Researcher: The target is a bacterial GIY-YIG nuclease family protein.

Target sequence: MSWFTYLVECSDGSYYVGITKDLASRVAEHNAGKGASWTRIRRPVKLRFAQPFPSKSDARKREAEIKGWRREKKEALWRSAVNVLGSPG

Starting minibinder: QLSPEFMREFYRRYREDARREGRPVGALPLSPEEHDMLQIIVAVLATYPPDEAAAVLARLPERFQAMARVAREVWEAQ

The predicted pose of the binder on its target:
């Protein structure tokens, strides 16, 4: 079972980065207003990027890396075509 | 969102789809990679309107297209 690092785009165009073991459930929580305070008032959110990792530690390292990026780099990540789904083929 | 109900209907349709398309059905249960991809597919289905979700899923590697098609059918039927 994998951990996911994911990025959602909020209704105001901002990005939220997180990790989870249950991606579908976590995105649903955000849209139900049961996620983070940032996303609760910026619903609906759209999943733009997801990347699986074998461990929580690996997912947290990727999360920290992406969180430190400027908005343009976060946007380039998911607009690079292959990475809405996060798996290198 | 990968409820037991969703998974039962997914496996039923996915096995039937494989038989109809001539693909081997012996790859069940899903591999870890396939299970990860199914989670991603369902997250897309939960996030996007149906026609937008179809467009996003159409970009998946070929090996996942049957899974995405079946998952979308199950999701939309609920």
């Amino acid at each position: 079972m994998s951990w996911f690092t994911y990025l959602v785009e909020c209704s105001d165009g901002s990005y939220y980065v997180g990790i989870t073991k249950d991606l579908a459930s976590r995105v649903a929580e955000h849209n139900a207003g049961k996620g983070a305070s940032w996303t609760r008032i910026r619903r609906p959110v759209k999943l733009r990027f997801a990347q699986p990792f074998p461990s929580k530690s690996d997912a947290r390292k990727r999360e920290a890396e992406i969180k430190g990026w400027r908005r343009e780099k976060k946007e380039a990540l998911w607009r690079s075509a292959v990475n809405v789904l996060g798996s290198p083929g | 969102q990968l409820s037991p109900e969703f998974m039962r209907e997914f496996y039923r349709r996915y096995r039937e789809d494989a038989r109809r398309e001539g693909r081997p059905v012996g790859a069940l249960p899903l591999s870890p990679e396939e299970h990860d991809m199914l989670q991603i597919i369902v997250a897309v289905l939960a996030t996007y309107p149906p026609d937008e979700a179809a467009a996003v899923l159409a970009r998946l590697p070929e090996r996942f297209q049957a899974m995405a098609r079946v998952a979308r059918e199950v999701w939309e039927a609920q």

Modeller: All structures and effects on binding here are computed, and none has been checked by experiment.

Researcher: The first round puts glutamate in place of the binder's Ala46. What happens?

Modeller: The prediction is essentially unchanged, so the starting sequence remains the working design. Ala46, in the binder's second helix, has no steady contact, whereas glutamate reaches the target's Val27 and Ala28. Nearby hydrogen bonds shift, and the binder's Ile40 loses contact with the target's Leu23 and Ala50, which may offset the gain.

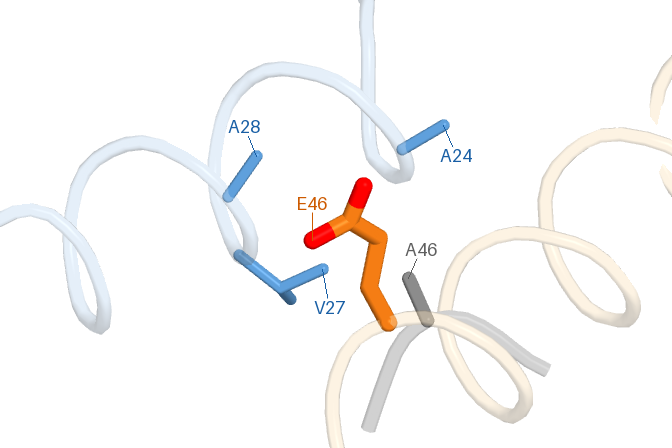
Glutamate in place of Ala46 near Ala24, Val27 and Ala28, with the old side chain gray, the new one orange and target residues blue. These views use one predicted model apiece and draw its polar contacts as dashes; the text goes by what most predictions agree on, which may be fewer bonds.

Researcher: What about tyrosine in place of His35, in the same helix?

Modeller: It ranks about level and is not kept. Histidine has no steady partner, while the larger ring rests against the target's Met1. Meanwhile, the binder's Gln39 loses its hydrogen bond to the backbone of the target's Lys21.

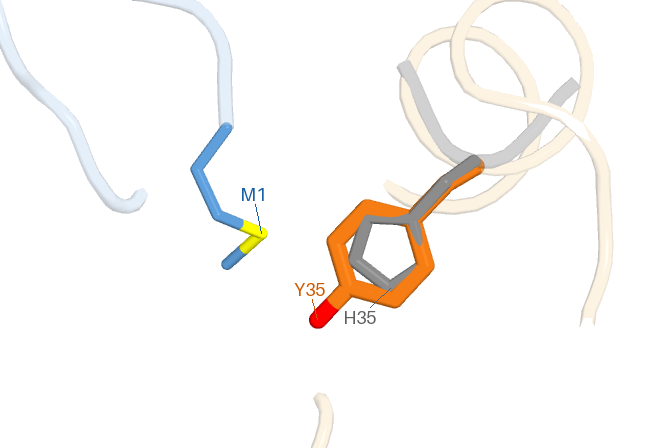
Tyrosine in place of His35, beside the target's Met1.

Researcher: And tyrosine in place of His35 together with asparagine in place of Gln39?

Modeller: The modelled interface improves, and this becomes the working design. Tyr35 again meets the target's Met1. Gln39 lay against the target's Phe4 and hydrogen-bonded to the backbone of Lys21 and Leu23; asparagine instead bonds to Asp22 and the backbone of Leu23 and Ala24. The binder's Asp36 and Thr47 gain hydrogen bonds to the target's backbone, though Ile40 loses some packing. Since tyrosine alone made no difference, the shorter amide probably suits the start of this target helix, perhaps with the tyrosine's help.

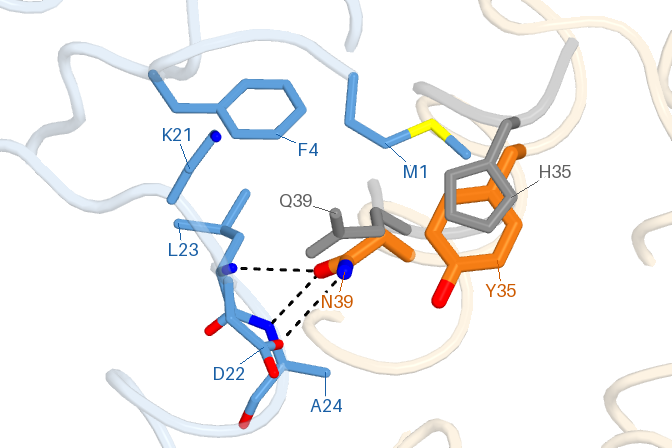
Asparagine in place of Gln39 and tyrosine in place of His35, with the target's Met1, Phe4 and Lys21 through Ala24.

Researcher: On that background, how does glutamate in place of Ala46 fare?

Modeller: This time it comes out ahead in the prediction and is carried forward. Alanine only grazes the target's Val27 and Asn31, while glutamate lies against Val27 and Ala28, presumably using its methylene groups. The packing that Ile40 lost in the first round is already absent, which may be why the same mutation now pays.

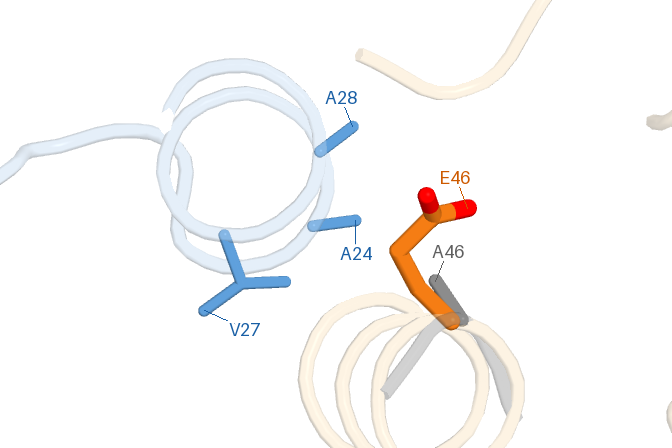
Glutamate in place of Ala46, with the target's Ala24, Val27 and Ala28.

Researcher: Suppose we put threonine in place of the binder's Val44.

Modeller: That ranks lower, so valine stays. This second-helix residue only brushes the target's Leu85, and threonine likewise brushes Leu47 and Leu85. A hydroxyl may be poorly suited to those greasy neighbours. Ile40 regains some packing, but the binder loses hydrogen bonds from Asn39 to the target's Asp22 and from Gln1 to Ser25, plus Asp36's contact with Met1.

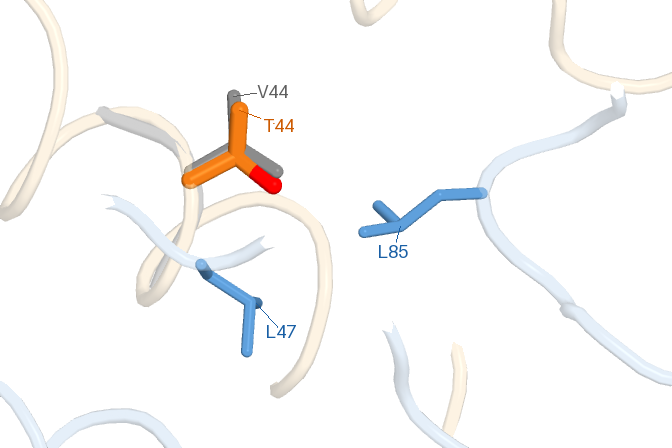
Threonine in place of Val44, near the target's Leu47 and Leu85.

Researcher: What does histidine in place of Arg59 do, in the binder's third helix?

Modeller: It is predicted to weaken binding greatly, and is dropped. Arginine lies along the target's Gly86, Ser87 and Pro88 and hydrogen-bonds to the backbone of Leu85. Histidine keeps only the Pro88 contact, and seems too short to follow this tail of the target.

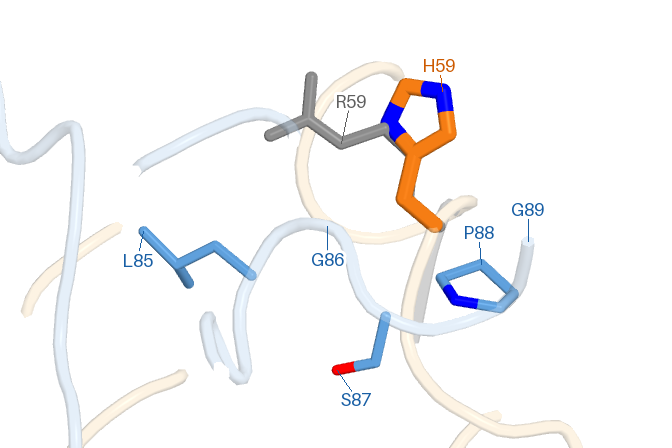
Histidine in place of Arg59, with the target's Leu85 through Gly89.

Researcher: How about alanine in place of Leu2 and phenylalanine in place of Tyr48, both in binder loops?

Modeller: The design falls far behind in the prediction and is set aside. The binder can no longer be placed reliably, so only the old contacts offer clues. Leu2 merely skims the target's Asp22 and Ala24, whereas Tyr48 rests on Lys46 and Leu47 and hydrogen-bonds to the Leu47 backbone. Removing its hydroxyl is a plausible cause, but the two mutations cannot be separated.

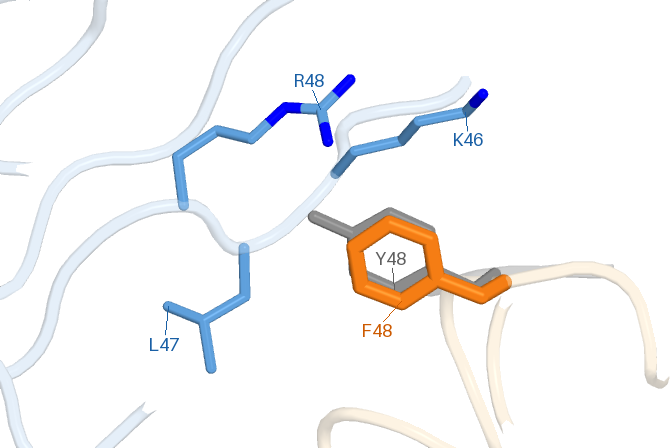
Phenylalanine in place of Tyr48, beside the target's Lys46, Leu47 and Arg48.

Researcher: And methionine in place of Tyr35, with phenylalanine in place of Ala43?

Modeller: The pair ranks far lower, with no dependable bound arrangement, and is discarded. In the working design, Tyr35 touches the target's Met1, and Ala43 sits against Leu23 and Ala24. Where a methyl group already reaches the target, a phenyl ring may not fit, although the methionine could contribute too.

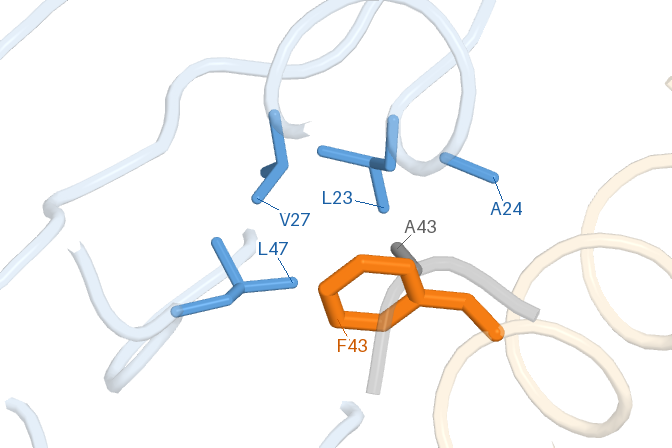
Phenylalanine in place of Ala43, with the target's Leu23, Ala24, Val27 and Leu47.

Researcher: What follows from serine in place of Asp36 and glutamate in place of Arg59?

Modeller: Predicted affinity is much lower, the binder's position becomes uncertain, and neither is kept. Asp36, in the second helix, hydrogen-bonds to the side chain and backbone of the target's Ser2 and touches Met1 and Phe4. Serine may be too short for that, while glutamate lacks the hydrogen-bond donors arginine offers the target's tail. Either could be responsible.

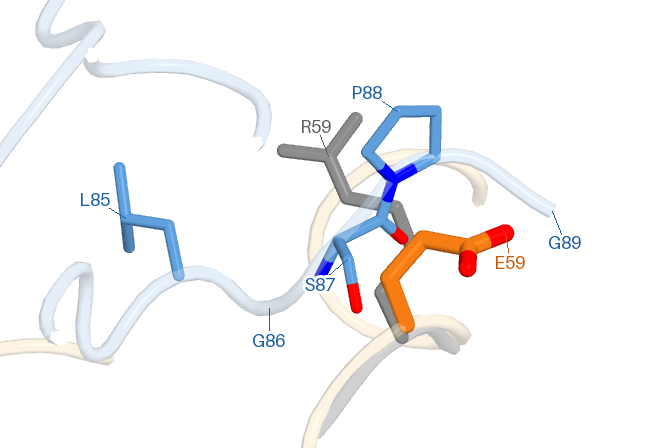
Glutamate in place of Arg59, near the target's Leu85 through Gly89.

Researcher: Take lysine in place of Glu46, along with serine in place of Glu52.

Modeller: The modelled interface deteriorates sharply, so both glutamates stay. The new lysine makes only glancing contact with the target helix where glutamate sat against Val27 and Ala28. Glu52, in the binder's third helix, formed a salt bridge with the target's Lys46, and serine finds no steady partner. Both losses may matter.

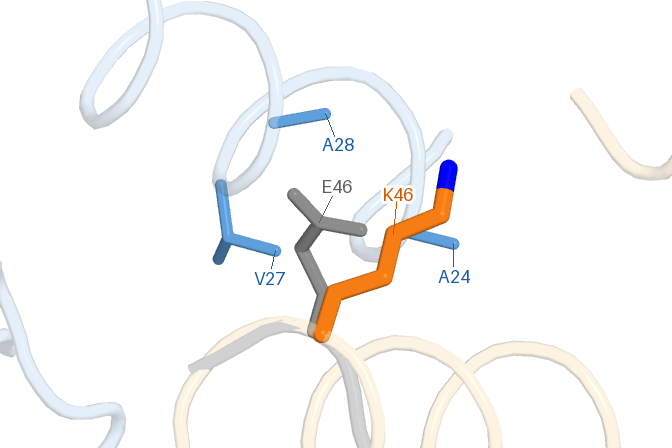
Lysine in place of Glu46, with the target's Ala24, Val27 and Ala28.

Researcher: What about valine in place of Tyr35 and phenylalanine in place of Thr47?

Modeller: That comes out far behind in the prediction, without a trustworthy placement, and is rejected. Thr47, at the end of the binder's second helix, touches the target's Val27 and Lys46 and hydrogen-bonds to the backbone of Leu47. Phenylalanine has no hydroxyl and probably crowds the spot. Valine may also give up the contact with the target's Met1, so the cause is not isolated.

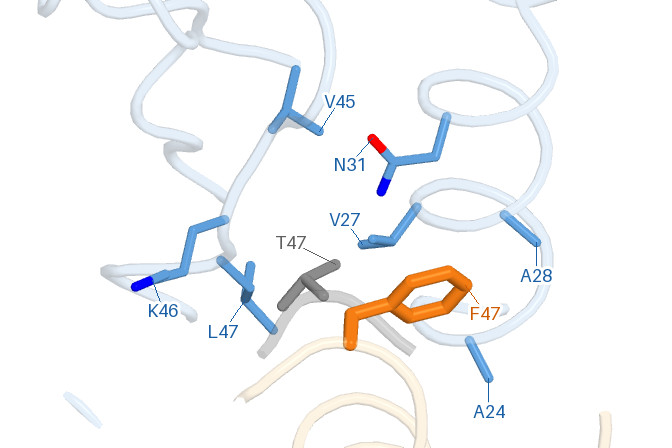
Phenylalanine in place of Thr47, among target residues including Val27, Asn31, Val45, Lys46 and Leu47.

Researcher: And arginine in place of Tyr48, by itself?

Modeller: Binding is predicted to be much weaker, and tyrosine stays. The model cannot settle on how this variant docks. Tyrosine presents a flat ring and a hydroxyl to the target strand at Lys46 and Leu47. Flexible arginine probably cannot reproduce that fit, and it brings positive charge near the target's Lys46 and Arg48.

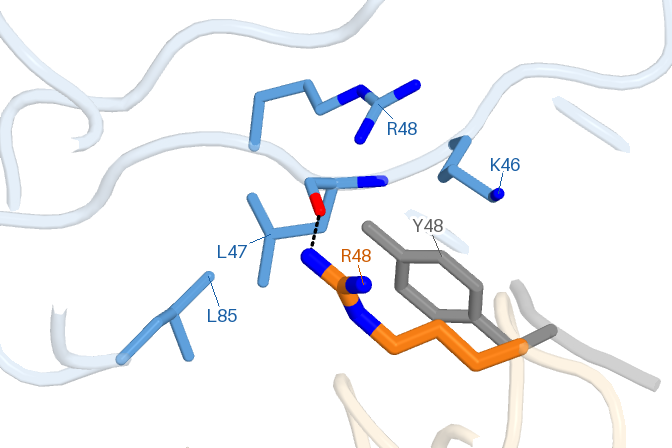
Arginine in place of Tyr48, with the target's Lys46, Leu47, Arg48 and Leu85.

Researcher: How does valine in place of Ile40 do, with phenylalanine in place of Glu46?

Modeller: The ranking hardly moves, and the working design stands. Valine keeps isoleucine's contacts with the target's Phe4 and Val84. Phenylalanine covers Val27 and Ala28 as glutamate did, and adds Ala24. This suggests that position 46 can serve through packing, without a negative charge.

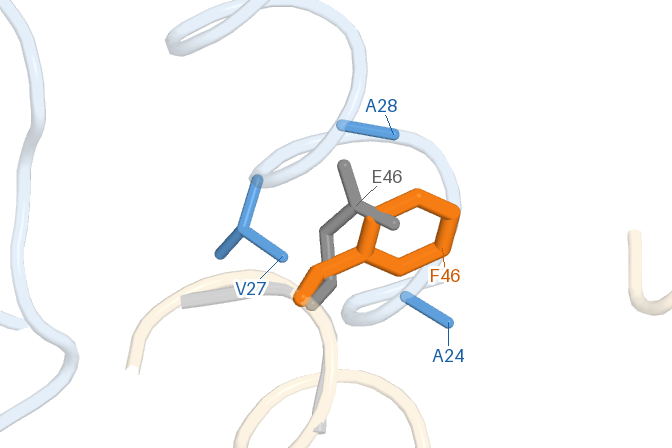
Phenylalanine in place of Glu46, beside the target's Ala24, Val27 and Ala28.

Researcher: Now glycine in place of Leu28, again with valine in place of Ile40?

Modeller: This pair is predicted to strengthen binding and joins the working design. The contacts do not explain why. Binder position 28 lies in a loop and has no steady target contact either way, valine retains Phe4 and Val84, and Arg59 actually loses its hydrogen bond to the target's Leu85. Glycine might ease the loop's shape, but neither mutation appears alone.

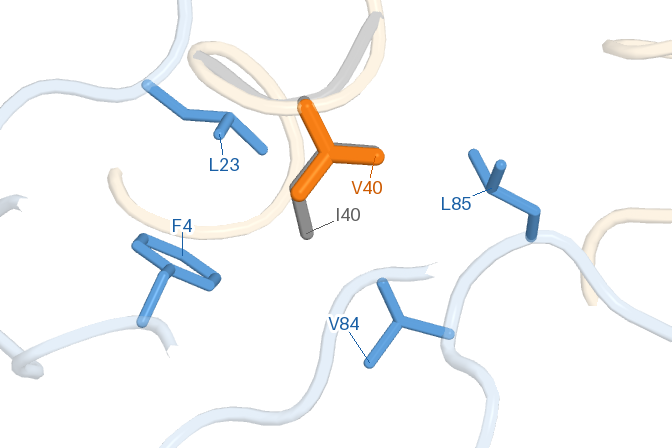
Valine in place of Ile40, with the target's Phe4, Leu23, Val84 and Leu85.

Researcher: What of proline in place of Ala27 and serine in place of Thr47?

Modeller: They rank about the same and are not adopted. Binder loop position 27 has no steady target contact before or after. Serine keeps the hydrogen bond to the target's Leu47 backbone and the contact with Lys46, but loses Val27. Possibly in compensation, the binder's Ala43 gains contact with Ala24, and its Glu46 backbone bonds to Asn31.

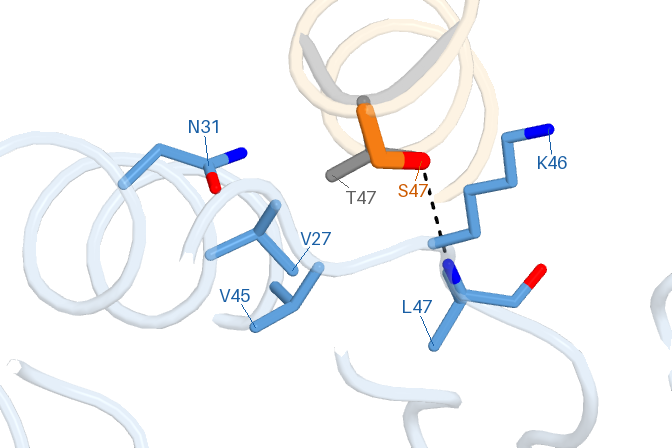
Serine in place of Thr47, with the target's Val27, Asn31, Val45, Lys46 and Leu47.

Researcher: And glutamine in place of Glu34, paired with serine in place of Thr47?

Modeller: Predicted affinity again holds steady, and nothing is carried forward. Neither residue at position 34, in the binder's second helix, engages the target steadily. Serine behaves much as before, with the same neighbouring gains, and also bonds to the backbone of the target's Val45. Threonine's hydroxyl seems to matter more than its methyl group.

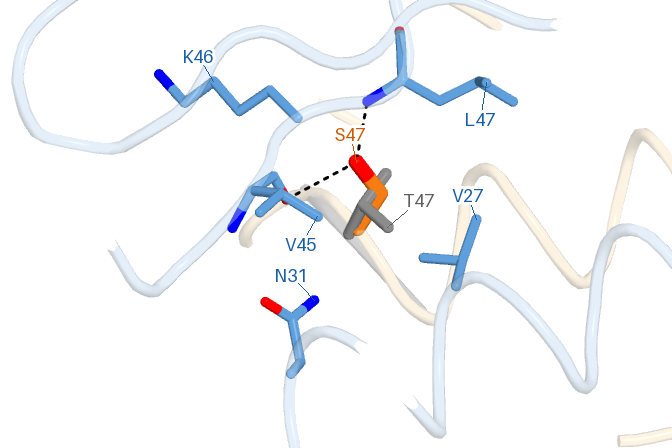
Serine in place of Thr47, near the target's Val27, Asn31 and Val45 through Leu47.

Researcher: What happens with serine in place of the binder's Pro49?

Modeller: The modelled interface is about as good as before, and proline stays. Neither residue makes steady contact with the target from this loop, so proline's rigidity appears dispensable.

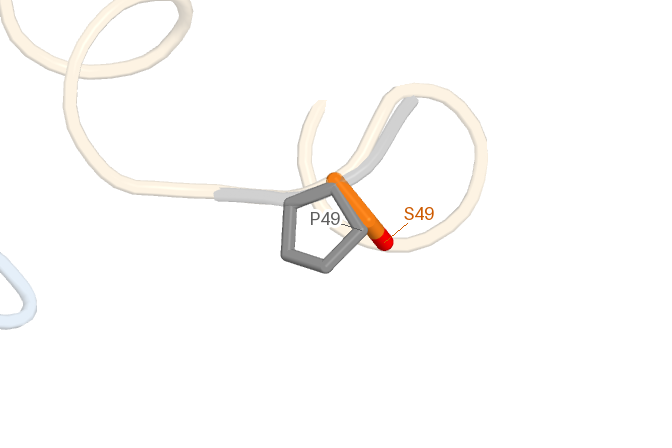
Serine in place of Pro49, with no target residue close enough to be drawn.

Researcher: And leucine in place of Val40, with aspartate in place of Glu46?

Modeller: That ranks much lower and is not kept. Leucine retains the target's Val84 but trades Phe4 for Leu23 and Leu85. The shorter aspartate loses Val27 and scarcely reaches Ala28. The binder's Thr47 also loses its hold on the target's Lys46 and Leu47, and Gln1 its hydrogen bond to Asp22. The helix may be seated differently, through either mutation or both.

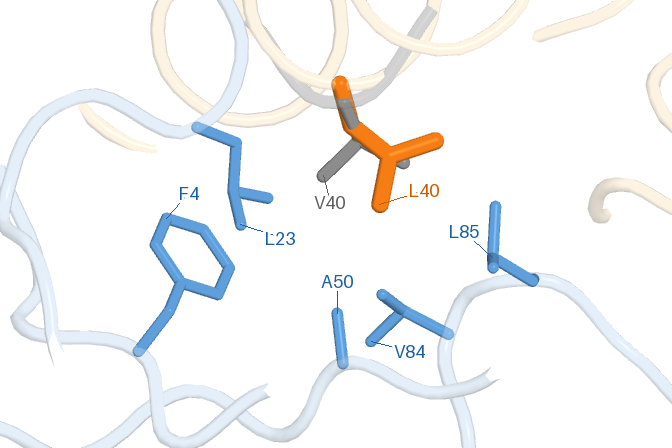
Leucine in place of Val40, with the target's Phe4, Leu23, Ala50, Val84 and Leu85.

Researcher: Which design is best overall?

Modeller: The one carrying Gly28, Tyr35, Asn39, Val40 and Glu46. It ranks far above the start, and its interface is predicted with confidence.

Final sequence: QLSPEFMREFYRRYREDARREGRPVGAGPLSPEEYDMLNVIVAVLETYPPDEAAAVLARLPERFQAMARVAREVWEAQ

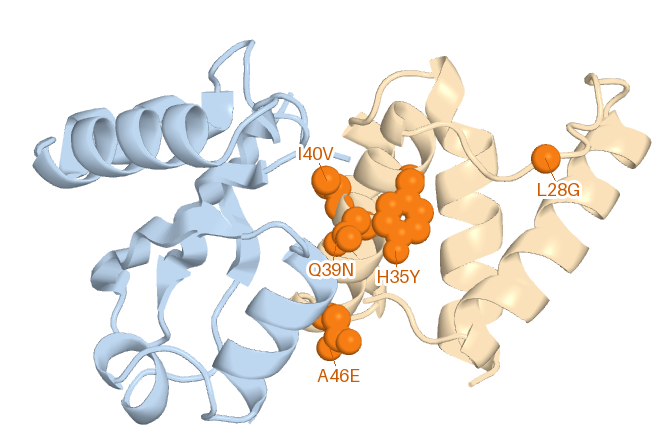
The whole final complex, with the target pale blue, the binder pale orange and side chains that differ from the start as orange spheres.

Researcher: So what does this target want from a binder?

Modeller: The predictions favor a closely fitting second helix whose polar groups reach the target's backbone. That means aspartate at binder position 36 for the target's Ser2, and asparagine at 39 for Asp22 through Ala24, with Tyr35 alongside on Met1. Position 47 suits a small hydroxyl side chain, threonine or serine, bonding to the target's Leu47.

For packing, they favor valine or isoleucine at 40 against the target's Phe4 and Val84, a small residue at 43 against Leu23, and enough length at 46 to reach Val27 and Ala28. Beyond that helix, they favor keeping Tyr48 on the target strand, Glu52 paired with the target's Lys46, and Arg59 along its tail.

The clearest things to avoid are arginine at 48, histidine at 59 and, less severely, threonine at 44. Bulky rings at 43 or 47, phenylalanine at 48, leucine at 40, lysine or aspartate at 46, and serine at 36 or 52 also look unfavorable in the predictions, though each appears only alongside another mutation.